Designing an antibody against a UPF0033 domain

The target is a UPF0033 domain-containing protein from Actinomycetes, possibly a single domain of it.

Target sequence: MGGRRAVTTVDARGLRCPAPVIRLARAAADAPPGTELTVLATDPAAVHDVPAWARMRGHEMVSATEQDGVHSLTVRTHA

The starting binder is an antibody Fv: VH: QVQLQQSGPELEKPGASVKISCKASGYTLTDHDMNWVKQSHGKSLEWIGLIDPKTGYTSYNQKFRGKATLTVDKSSSTAYMDLLSLTSEDSAVYFCARLDFSTASFDYWGSGTPVTVSS VL: DIELTQSPAIMSASPGEKVTMTCSASSSDLPIHWYQQKSGTSPKRWIYDDSKLASGVPGRFSGSGSGNSYSLTISSVEAEDDATYYCQQAFLSVSTFGSGTKVEIK

This is the structural model for those sequences.
């Protein structure tokens, strides 16, 4: 396989709702099934929005961590 | 038969507070966010905020921060909105509305609670 | 910030006429939903995801969107369509409504 995975981390720090989830959704649309994508967000709304969006799209919520006001929210894409 | 039954009309004086209820039936309360909407007399709809009943997470329209507080009682399947420091500008009908996660639209609306703030 | 501009504010129509109302959104990344509200009642979901009709909505209603401009069309109005129609742009933790289009049937 010649190419690298596209984006595994989506930087949305400093952006307000709904921008972090929109950026994650755009990255997920281009990703093969089973891809892990992490969005970095500082708007706490992302902590609610990312799991809700994953539920909407049938994606898997993998992890949610926070360090120094930055939320790292990881999903795994599904069909 | 999803239903959102709201508490009855309120008449209050300026400076008072009021608590409006929205009892959910026909579905599991914690499966859907609950939204609140203000409609001033014969005017447009204004989104106030939402609560995720599973986690207690809230998000507010900036205009209503400090005015409205959203809570839930899971055991009674009831969502609540407190309106603080009432003025005549708070006179309106207030609706609760359920979020449909599959579309991000509001698929069921409560009957509305009129609040009148007298002078 | 999500902003919606809805027009016209009020329109009149006779039964059988075609009517179209518009909703201009500041963002094209989010779907538009429409709600019907008759005087003295709660809003009802009418059109969602730009163009999908809610259950029970008559087939004379349609929704469409192009760029930041969205429309609701009634192909042949009936007396029961006398109501105010609101557009909404919403995503999970944020929502805004248009100012409404009141349709008066003569």
């Amino acid at each position: 396989m010649g190419g690298r995975r596209a984006v595994t981390t989506v930087d949305a720090r400093g952006l307000r709702c709904p921008a972090p989830v929109i950026r994650l959704a755009r990255a997920a649309a281009d990703a093969p099934p089973g891809t892990e994508l992490t969005v970095l967000a500082t708007d706490p709304a992302a902590v609610h929005d990312v799991p809700a969006w994953a539920r909407m799209r049938g994606h898997e919520m993998v992890s949610a961590t926070e360090q120094d006001g930055v939320h790292s929210l990881t999903v795994r894409t599904h069909a | 038969q999803v239903q959102l039954q709201q508490s009855g009309p309120e008449l209050e004086k300026p400076g008072a507070s009021v608590k409006i209820s929205c009892k959910a039936s026909g579905y599991t309360l914690t499966d859907h966010d609950m939204n609140w909407v203000k409609q001033s007399h014969g005017k447009s709809l204004e989104w106030i905020g939402l609560i995720d009943p599973k986690t207690g997470y809230t998000s507010y329209n900036q205009k209503f921060r400090g005015k409205a507080t959203l809570t839930v009682d899971k055991s009674s399947s009831t969502a609540y909105m407190d309106l603080l420091s009432l003025t005549s500008e708070d006179s309106a009908v207030y609706f609760c509305a359920r979020l449909d996660f599959s579309t991000a639209s509001f698929d069921y609306w409560g009957s509305g609670t009129p609040v009148t703030v007298s002078s | 910030d999500i902003e919606l501009t809805q027009s016209p504010a009020i329109m009149s129509a006779s039964p059988g006429e075609k009517v179209t109302m518009t909703c201009s959104a500041s963002s094209s990344d989010l779907p538009i939903h429409w709600y019907q509200q008759k005087s003295g009642t709660s809003p009802k979901r009418w059109i969602y995801d730009d163009s999908k009709l809610a259950s029970g909505v008559p087939g004379r209603f349609s929704g469409s969107g192009s760029g930041n401009s969205y429309s609701l069309t009634i192909s042949s109005v009936e007396a029961e369509d006398d109501a105010t129609y609101y557009c909404q742009q919403a995503f999970l933790s944020v929502s805004t409504f248009g100012s409404g289009t009141k349709v008066e049937i003569k």

The site spans a loop at L15 to P18 and helical stretches within A19 to R26 and H48 to R57. Binder residues carry H: or L: for the heavy or light chain, numbered sequentially along each. Unprefixed residues are the target's, so H48 is a target histidine. Every structure and binding outcome here is computed, not measured. Each design edits the template, the best design so far.

Do H:D52S and H:S102F help or hurt? H:D52, in CDR-H2, rests against H48, and H:S102, in CDR-H3, grazes M56.

Result: They hurt predicted binding. The model cannot place this design reliably, so its contacts are unknown. A much larger side chain at H:102 may crowd the interface.

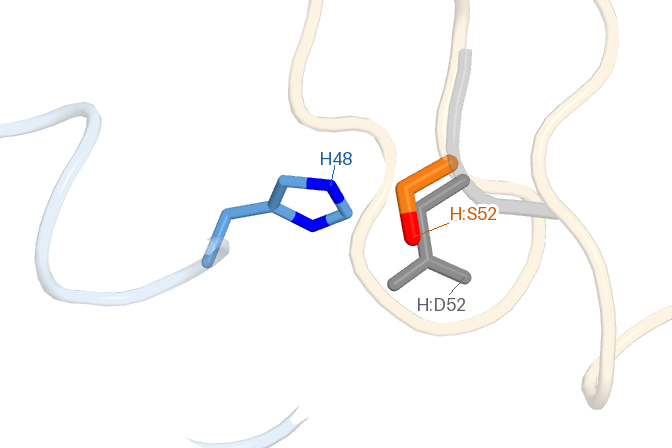
H:D52S beside H48, with the old side chain gray, the new one orange and the target blue. The close-ups each come from a single predicted structure, whose polar contacts are dashed; the text follows the consensus of the predictions, so the two can differ.

Is the target predicted to be bound less tightly after H:D33H and H:Y57T? H:D33, in CDR-H1, hydrogen-bonds to H48, while H:Y57, in CDR-H2, lies against A45 and H48.

Result: Yes, less tightly in the prediction, with no dependable pose. Both edits alter partners of H48, and threonine probably covers less of it than a ring.

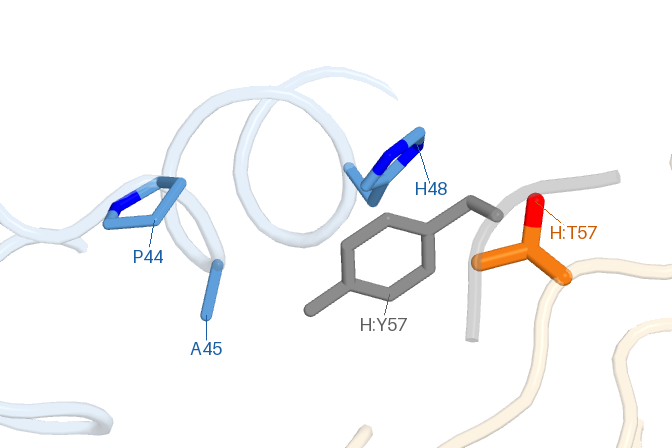
H:Y57T near P44, A45 and H48.

Do H:Y57V, L:D29E, L:L30F and L:L92N make a weaker predicted binder? H:Y57 covers A45 and H48. In CDR-L1, L:D29 and L:L30 touch I22, and L:D29 forms a salt bridge with R26. L:L92, in CDR-L3, meets D49, A52 and W53.

Result: Yes, a weaker predicted binder, of uncertain placement. A polar asparagine may suit A52 and W53 poorly, though any of the edits could contribute.

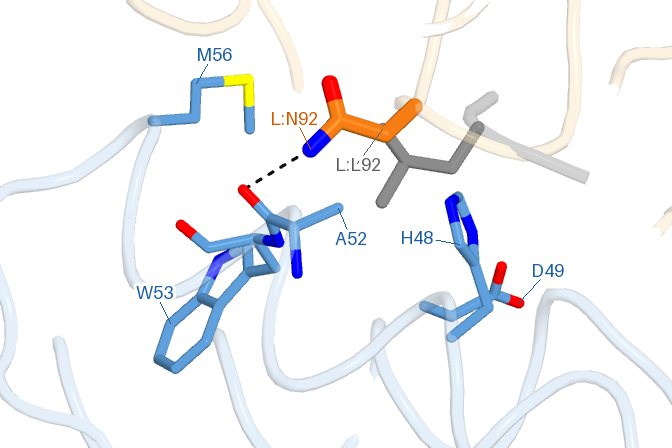
L:L92N near D49, A52 and W53.

Do H:F101W and L:D29Y help or hurt? H:F101, in CDR-H3, leans on A52 and R55, and L:D29 contacts I22 and R26.

Result: They hurt in the model, and the pose is unresolved. Tyrosine cannot keep the salt bridge, and tryptophan may need more room.

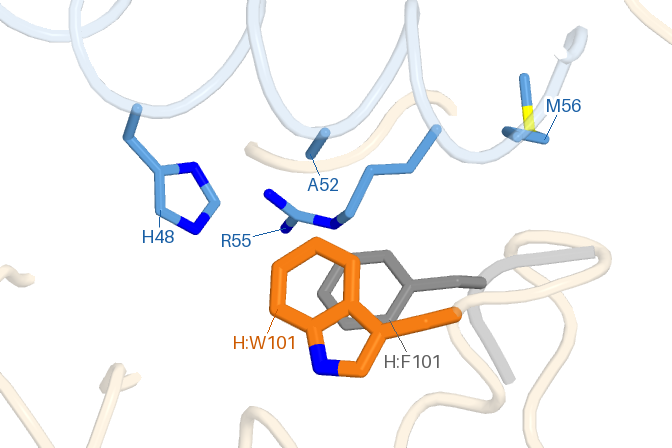
H:F101W near A52, R55 and M56.

Will computed binding loosen after H:D33V, H:Y57F, H:F101R and L:F91Y? The old heavy-chain residues touch H48; A45 and H48; and A52 and R55, respectively. L:F91, in CDR-L3, sits against P18, V21 and W53.

Result: No, predicted binding is about equally tight, so the template stays. The pose shifts: H:V33 and H:F57 meet M56, H:R101 meets R57, and L:Y91 only brushes V21, W53 and R57. New nonpolar contacts with M56 may offset those lost at H48.

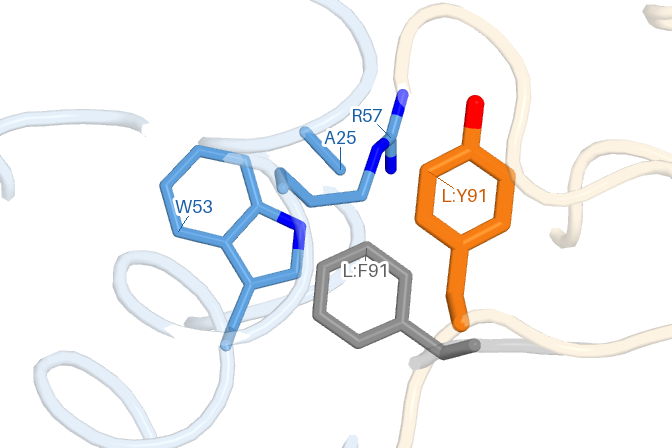
L:F91Y near A25, W53 and R57, with the old binder overlaid on the new pose.

Are L:S93I and L:V94W expected to weaken the binder? In CDR-L3, L:S93 hydrogen-bonds to D49 through both backbone and side chain, and L:V94 touches C17 and P18.

Result: Yes, it is predicted to be weaker, with no trustworthy pose. Isoleucine lacks the hydroxyl that D49 accepts a bond from, and tryptophan may crowd the target loop.

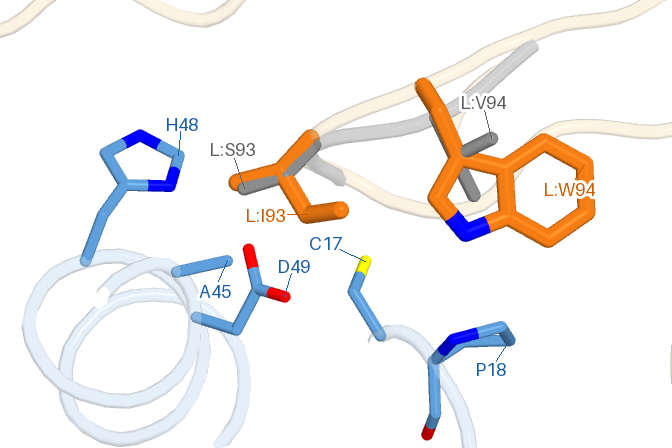
L:S93I and L:V94W near C17, P18 and D49, overlaid on the template's pose.

Do H:Y57T, H:F101L, H:S102R and L:S93M help or hurt? The old residues touch A45 and H48; A52 and R55; M56, lightly; and D49, respectively.

Result: They hurt computed binding and leave the placement in doubt. Losing two rings and the serine hydroxyl could matter, as could adding positive charge near an arginine-rich helix.

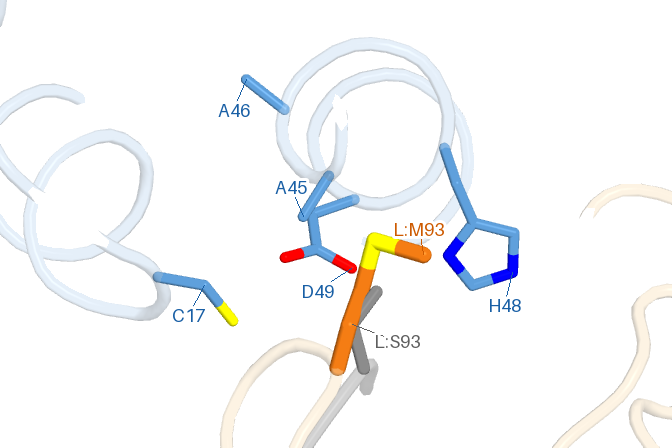
L:S93M near H48 and D49, overlaid on the template's pose.

Is the target expected to be held less tightly after H:D33Q, L:D29Q, L:F91W and L:S93N? H:D33 bonds to H48, L:D29 to R26 and L:S93 to D49, while L:F91 contacts P18, V21 and W53.

Result: Yes, less tightly by prediction, and no pose is reliable. Amides can hydrogen-bond, but their different reach may not fit, and glutamine forms no salt bridge.

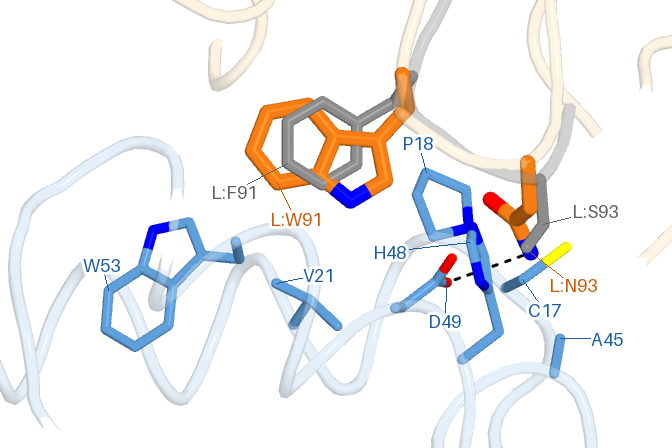
L:F91W and L:S93N near P18, V21, D49 and W53.

Do H:Y57G and H:S102T make a weaker predicted binder? H:Y57 lies against A45 and H48, and H:S102 skims M56.

Result: Yes, a weaker one in the model, with the pose unsettled. Glycine removes the whole side chain facing H48, plausibly the larger disturbance.

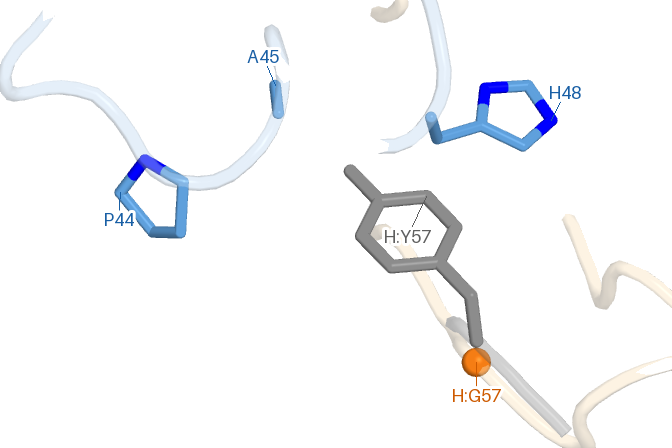
H:Y57G near P44, A45 and H48, overlaid on the template's pose.

Do H:A104F, H:S105A, L:P31I and L:L92V help or hurt? H:A104 and H:S105 in CDR-H3, and L:P31 in CDR-L1, have no lasting target contact. L:L92 meets D49, A52 and W53.

Result: They help predicted binding, and this design becomes the template. The pose shifts. H:F104 reaches W53, M56 and R57, L:I31 meets I22, and L:V92 touches V21, D49 and W53; H:A105 stays out of contact. H:D52 gains a salt bridge with R55 and H:S102 a backbone hydrogen bond to R57, while H:D33 and H:D52 leave H48. Covering more hydrophobic surface likely contributes, though no edit is isolated.

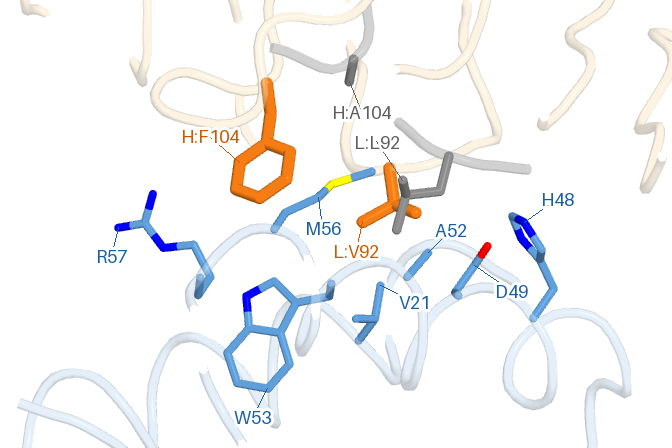
L:L92V and H:A104F near V21, D49, W53, M56 and R57.

Will modelled binding loosen after H:F101E and L:L30V? H:F101 now rests on M56. L:L30 touches P18 and has a backbone hydrogen bond with R26.

Result: No, it is predicted to tighten, and both edits carry forward. H:E101 still touches M56, and L:V30 keeps the R26 bond. Framework residue L:I2 takes over at P18 and L:S28 adds a backbone bond to R26, though the H:D52 salt bridge goes. Glutamate may suit the nearby arginines, and the smaller valine may let CDR-L1 settle closer.

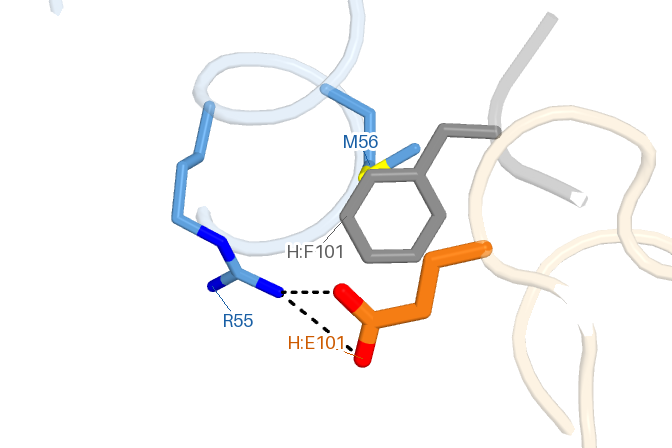
H:F101E near R55 and M56.

Are H:D33Y and H:D107G expected to weaken the binder? Neither aspartate, in CDR-H1 and CDR-H3 respectively, holds a steady contact in this template.

Result: Not weaker; stronger in the prediction, giving a new template. H:Y33 hydrogen-bonds to H48 and lies against both H48 and M56, while L:V92 loses V21. Tyrosine's long ring and hydroxyl seem to bridge a gap that aspartate leaves open. H:G107 makes no contact, but an indirect effect remains possible.

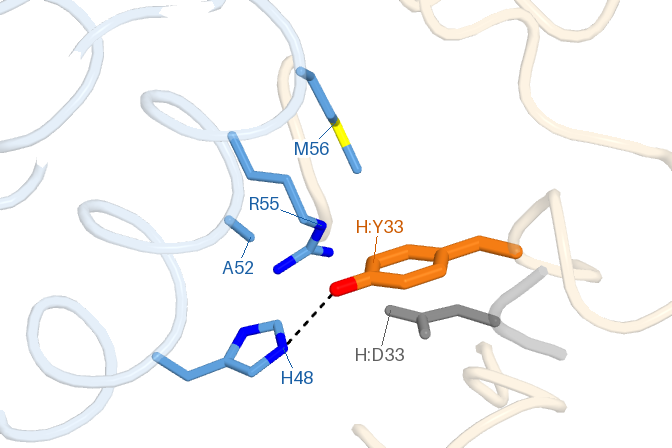
H:D33Y near H48 and M56.

Do H:Y33P and L:V92D help or hurt? H:Y33 engages H48 and M56, and L:V92 touches D49 and W53.

Result: They hurt predicted binding greatly. H:P33 keeps only M56, and L:D92 loses W53 while sitting against the equally negative D49. H:E101 and H:F104 lose their contacts with R57. Charge repulsion and the loss of H48 probably outweigh the regained bonds from H:D52 to R55 and L:S93 to D49.

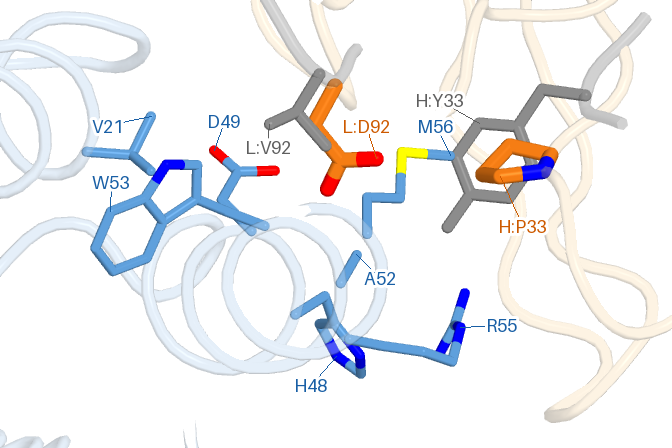
L:V92D and H:Y33P near H48, D49, W53 and M56.

Is the target predicted to be bound less tightly after H:Y57K and H:F104R? H:Y57 touches H48, and H:F104 lies across W53, M56 and R57.

Result: Yes, far less tightly in the model, with no credible pose. Two rings give way to flexible positive side chains, and arginine at H:104 may be repelled by R57.

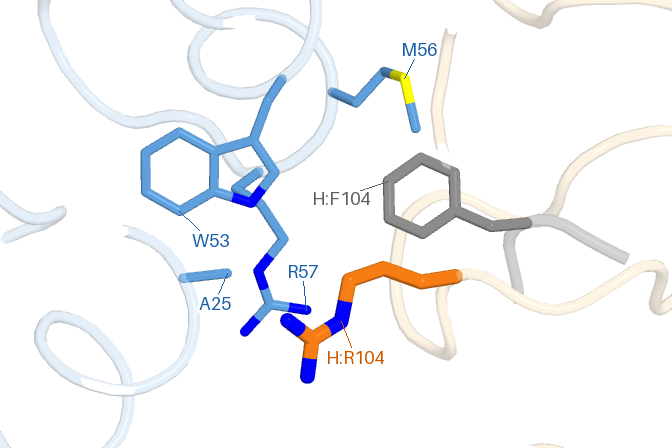
H:F104R near W53, M56 and R57.

Do H:F104L, L:D29E, L:V30L and L:F91N make a weaker predicted binder? H:F104 covers W53, M56 and R57. L:D29 touches A19 and now pairs with R23, L:V30 bonds to R26 by its backbone, and L:F91 contacts V21, I22, A25 and W53.

Result: Yes, a much weaker predicted binder, which the model cannot position with confidence. Removing both rings around W53 likely strips away central hydrophobic contact, though the CDR-L1 edits may also count.

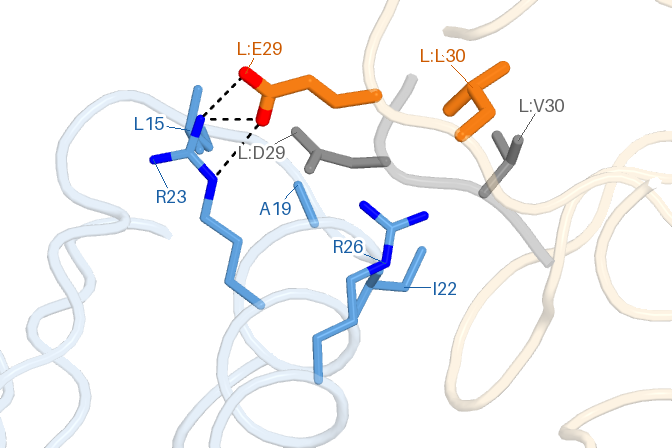
L:D29E and L:V30L near A19, I22, R23 and R26.

Do H:L99S and L:V92M help or hurt? H:L99, in CDR-H3, just reaches M56, and L:V92 meets D49 and W53.

Result: They hurt computed binding. H:S99 makes no stable contact. L:M92 spreads over V21, D49, A52, W53 and M56, but H:E101 loses M56 and R57, and H:F104 loses W53. Methionine may displace CDR-H3, or serine may fail to support it.

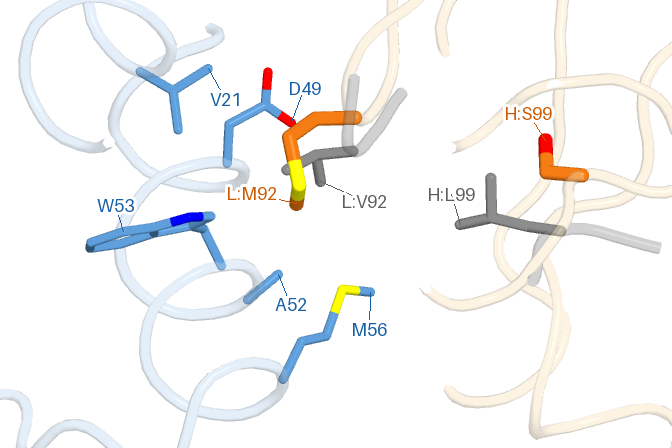
L:V92M and H:L99S near V21, D49, W53 and M56.

The best design is the template reached with H:D33Y and H:D107G, which also carries H:F101E, H:A104F, H:S105A, L:L30V, L:P31I and L:L92V. It is predicted to bind far better than the start, with a confidently modelled interface.

Final sequence: VH: QVQLQQSGPELEKPGASVKISCKASGYTLTDHYMNWVKQSHGKSLEWIGLIDPKTGYTSYNQKFRGKATLTVDKSSSTAYMDLLSLTSEDSAVYFCARLDESTFAFGYWGSGTPVTVSS VL: DIELTQSPAIMSASPGEKVTMTCSASSSDVIIHWYQQKSGTSPKRWIYDDSKLASGVPGRFSGSGSGNSYSLTISSVEAEDDATYYCQQAFVSVSTFGSGTKVEIK

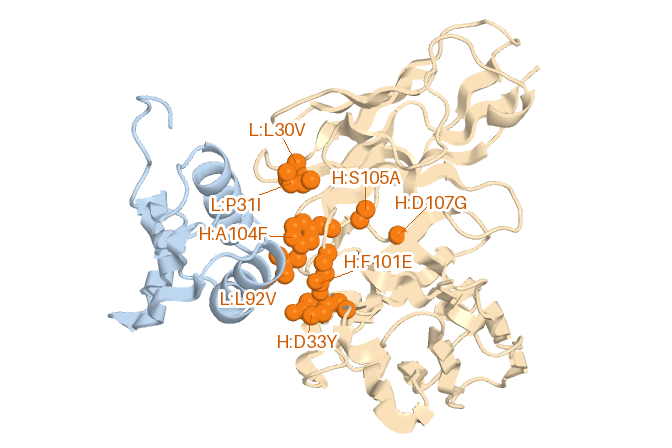
The final complex, with the target pale blue, the binder pale orange and side chains that differ from the start as orange spheres.

What does this target want from a binder? Every design combines edits, so preferences at single positions are inferences. The predictions favor hydrophobic cover of V21, I22, W53 and M56: phenylalanines at H:104 and L:91, isoleucine at L:31 and a compact valine at L:92. Around H48 they favor rings, with tyrosine at H:33 supplying a hydrogen bond and another at H:57 adding contact.

At the edges, they favor aspartate at L:29 for R23, serine at L:93 for D49, and valine at L:94 beside C17. Backbone hydrogen bonds from L:S28 and L:V30 hold R26, while those from H:E101 and H:S102 hold R57. They disfavor negative charge beside D49, arginine at H:104, loss of the interface rings, and added bulk that gains contacts at its neighbors' expense.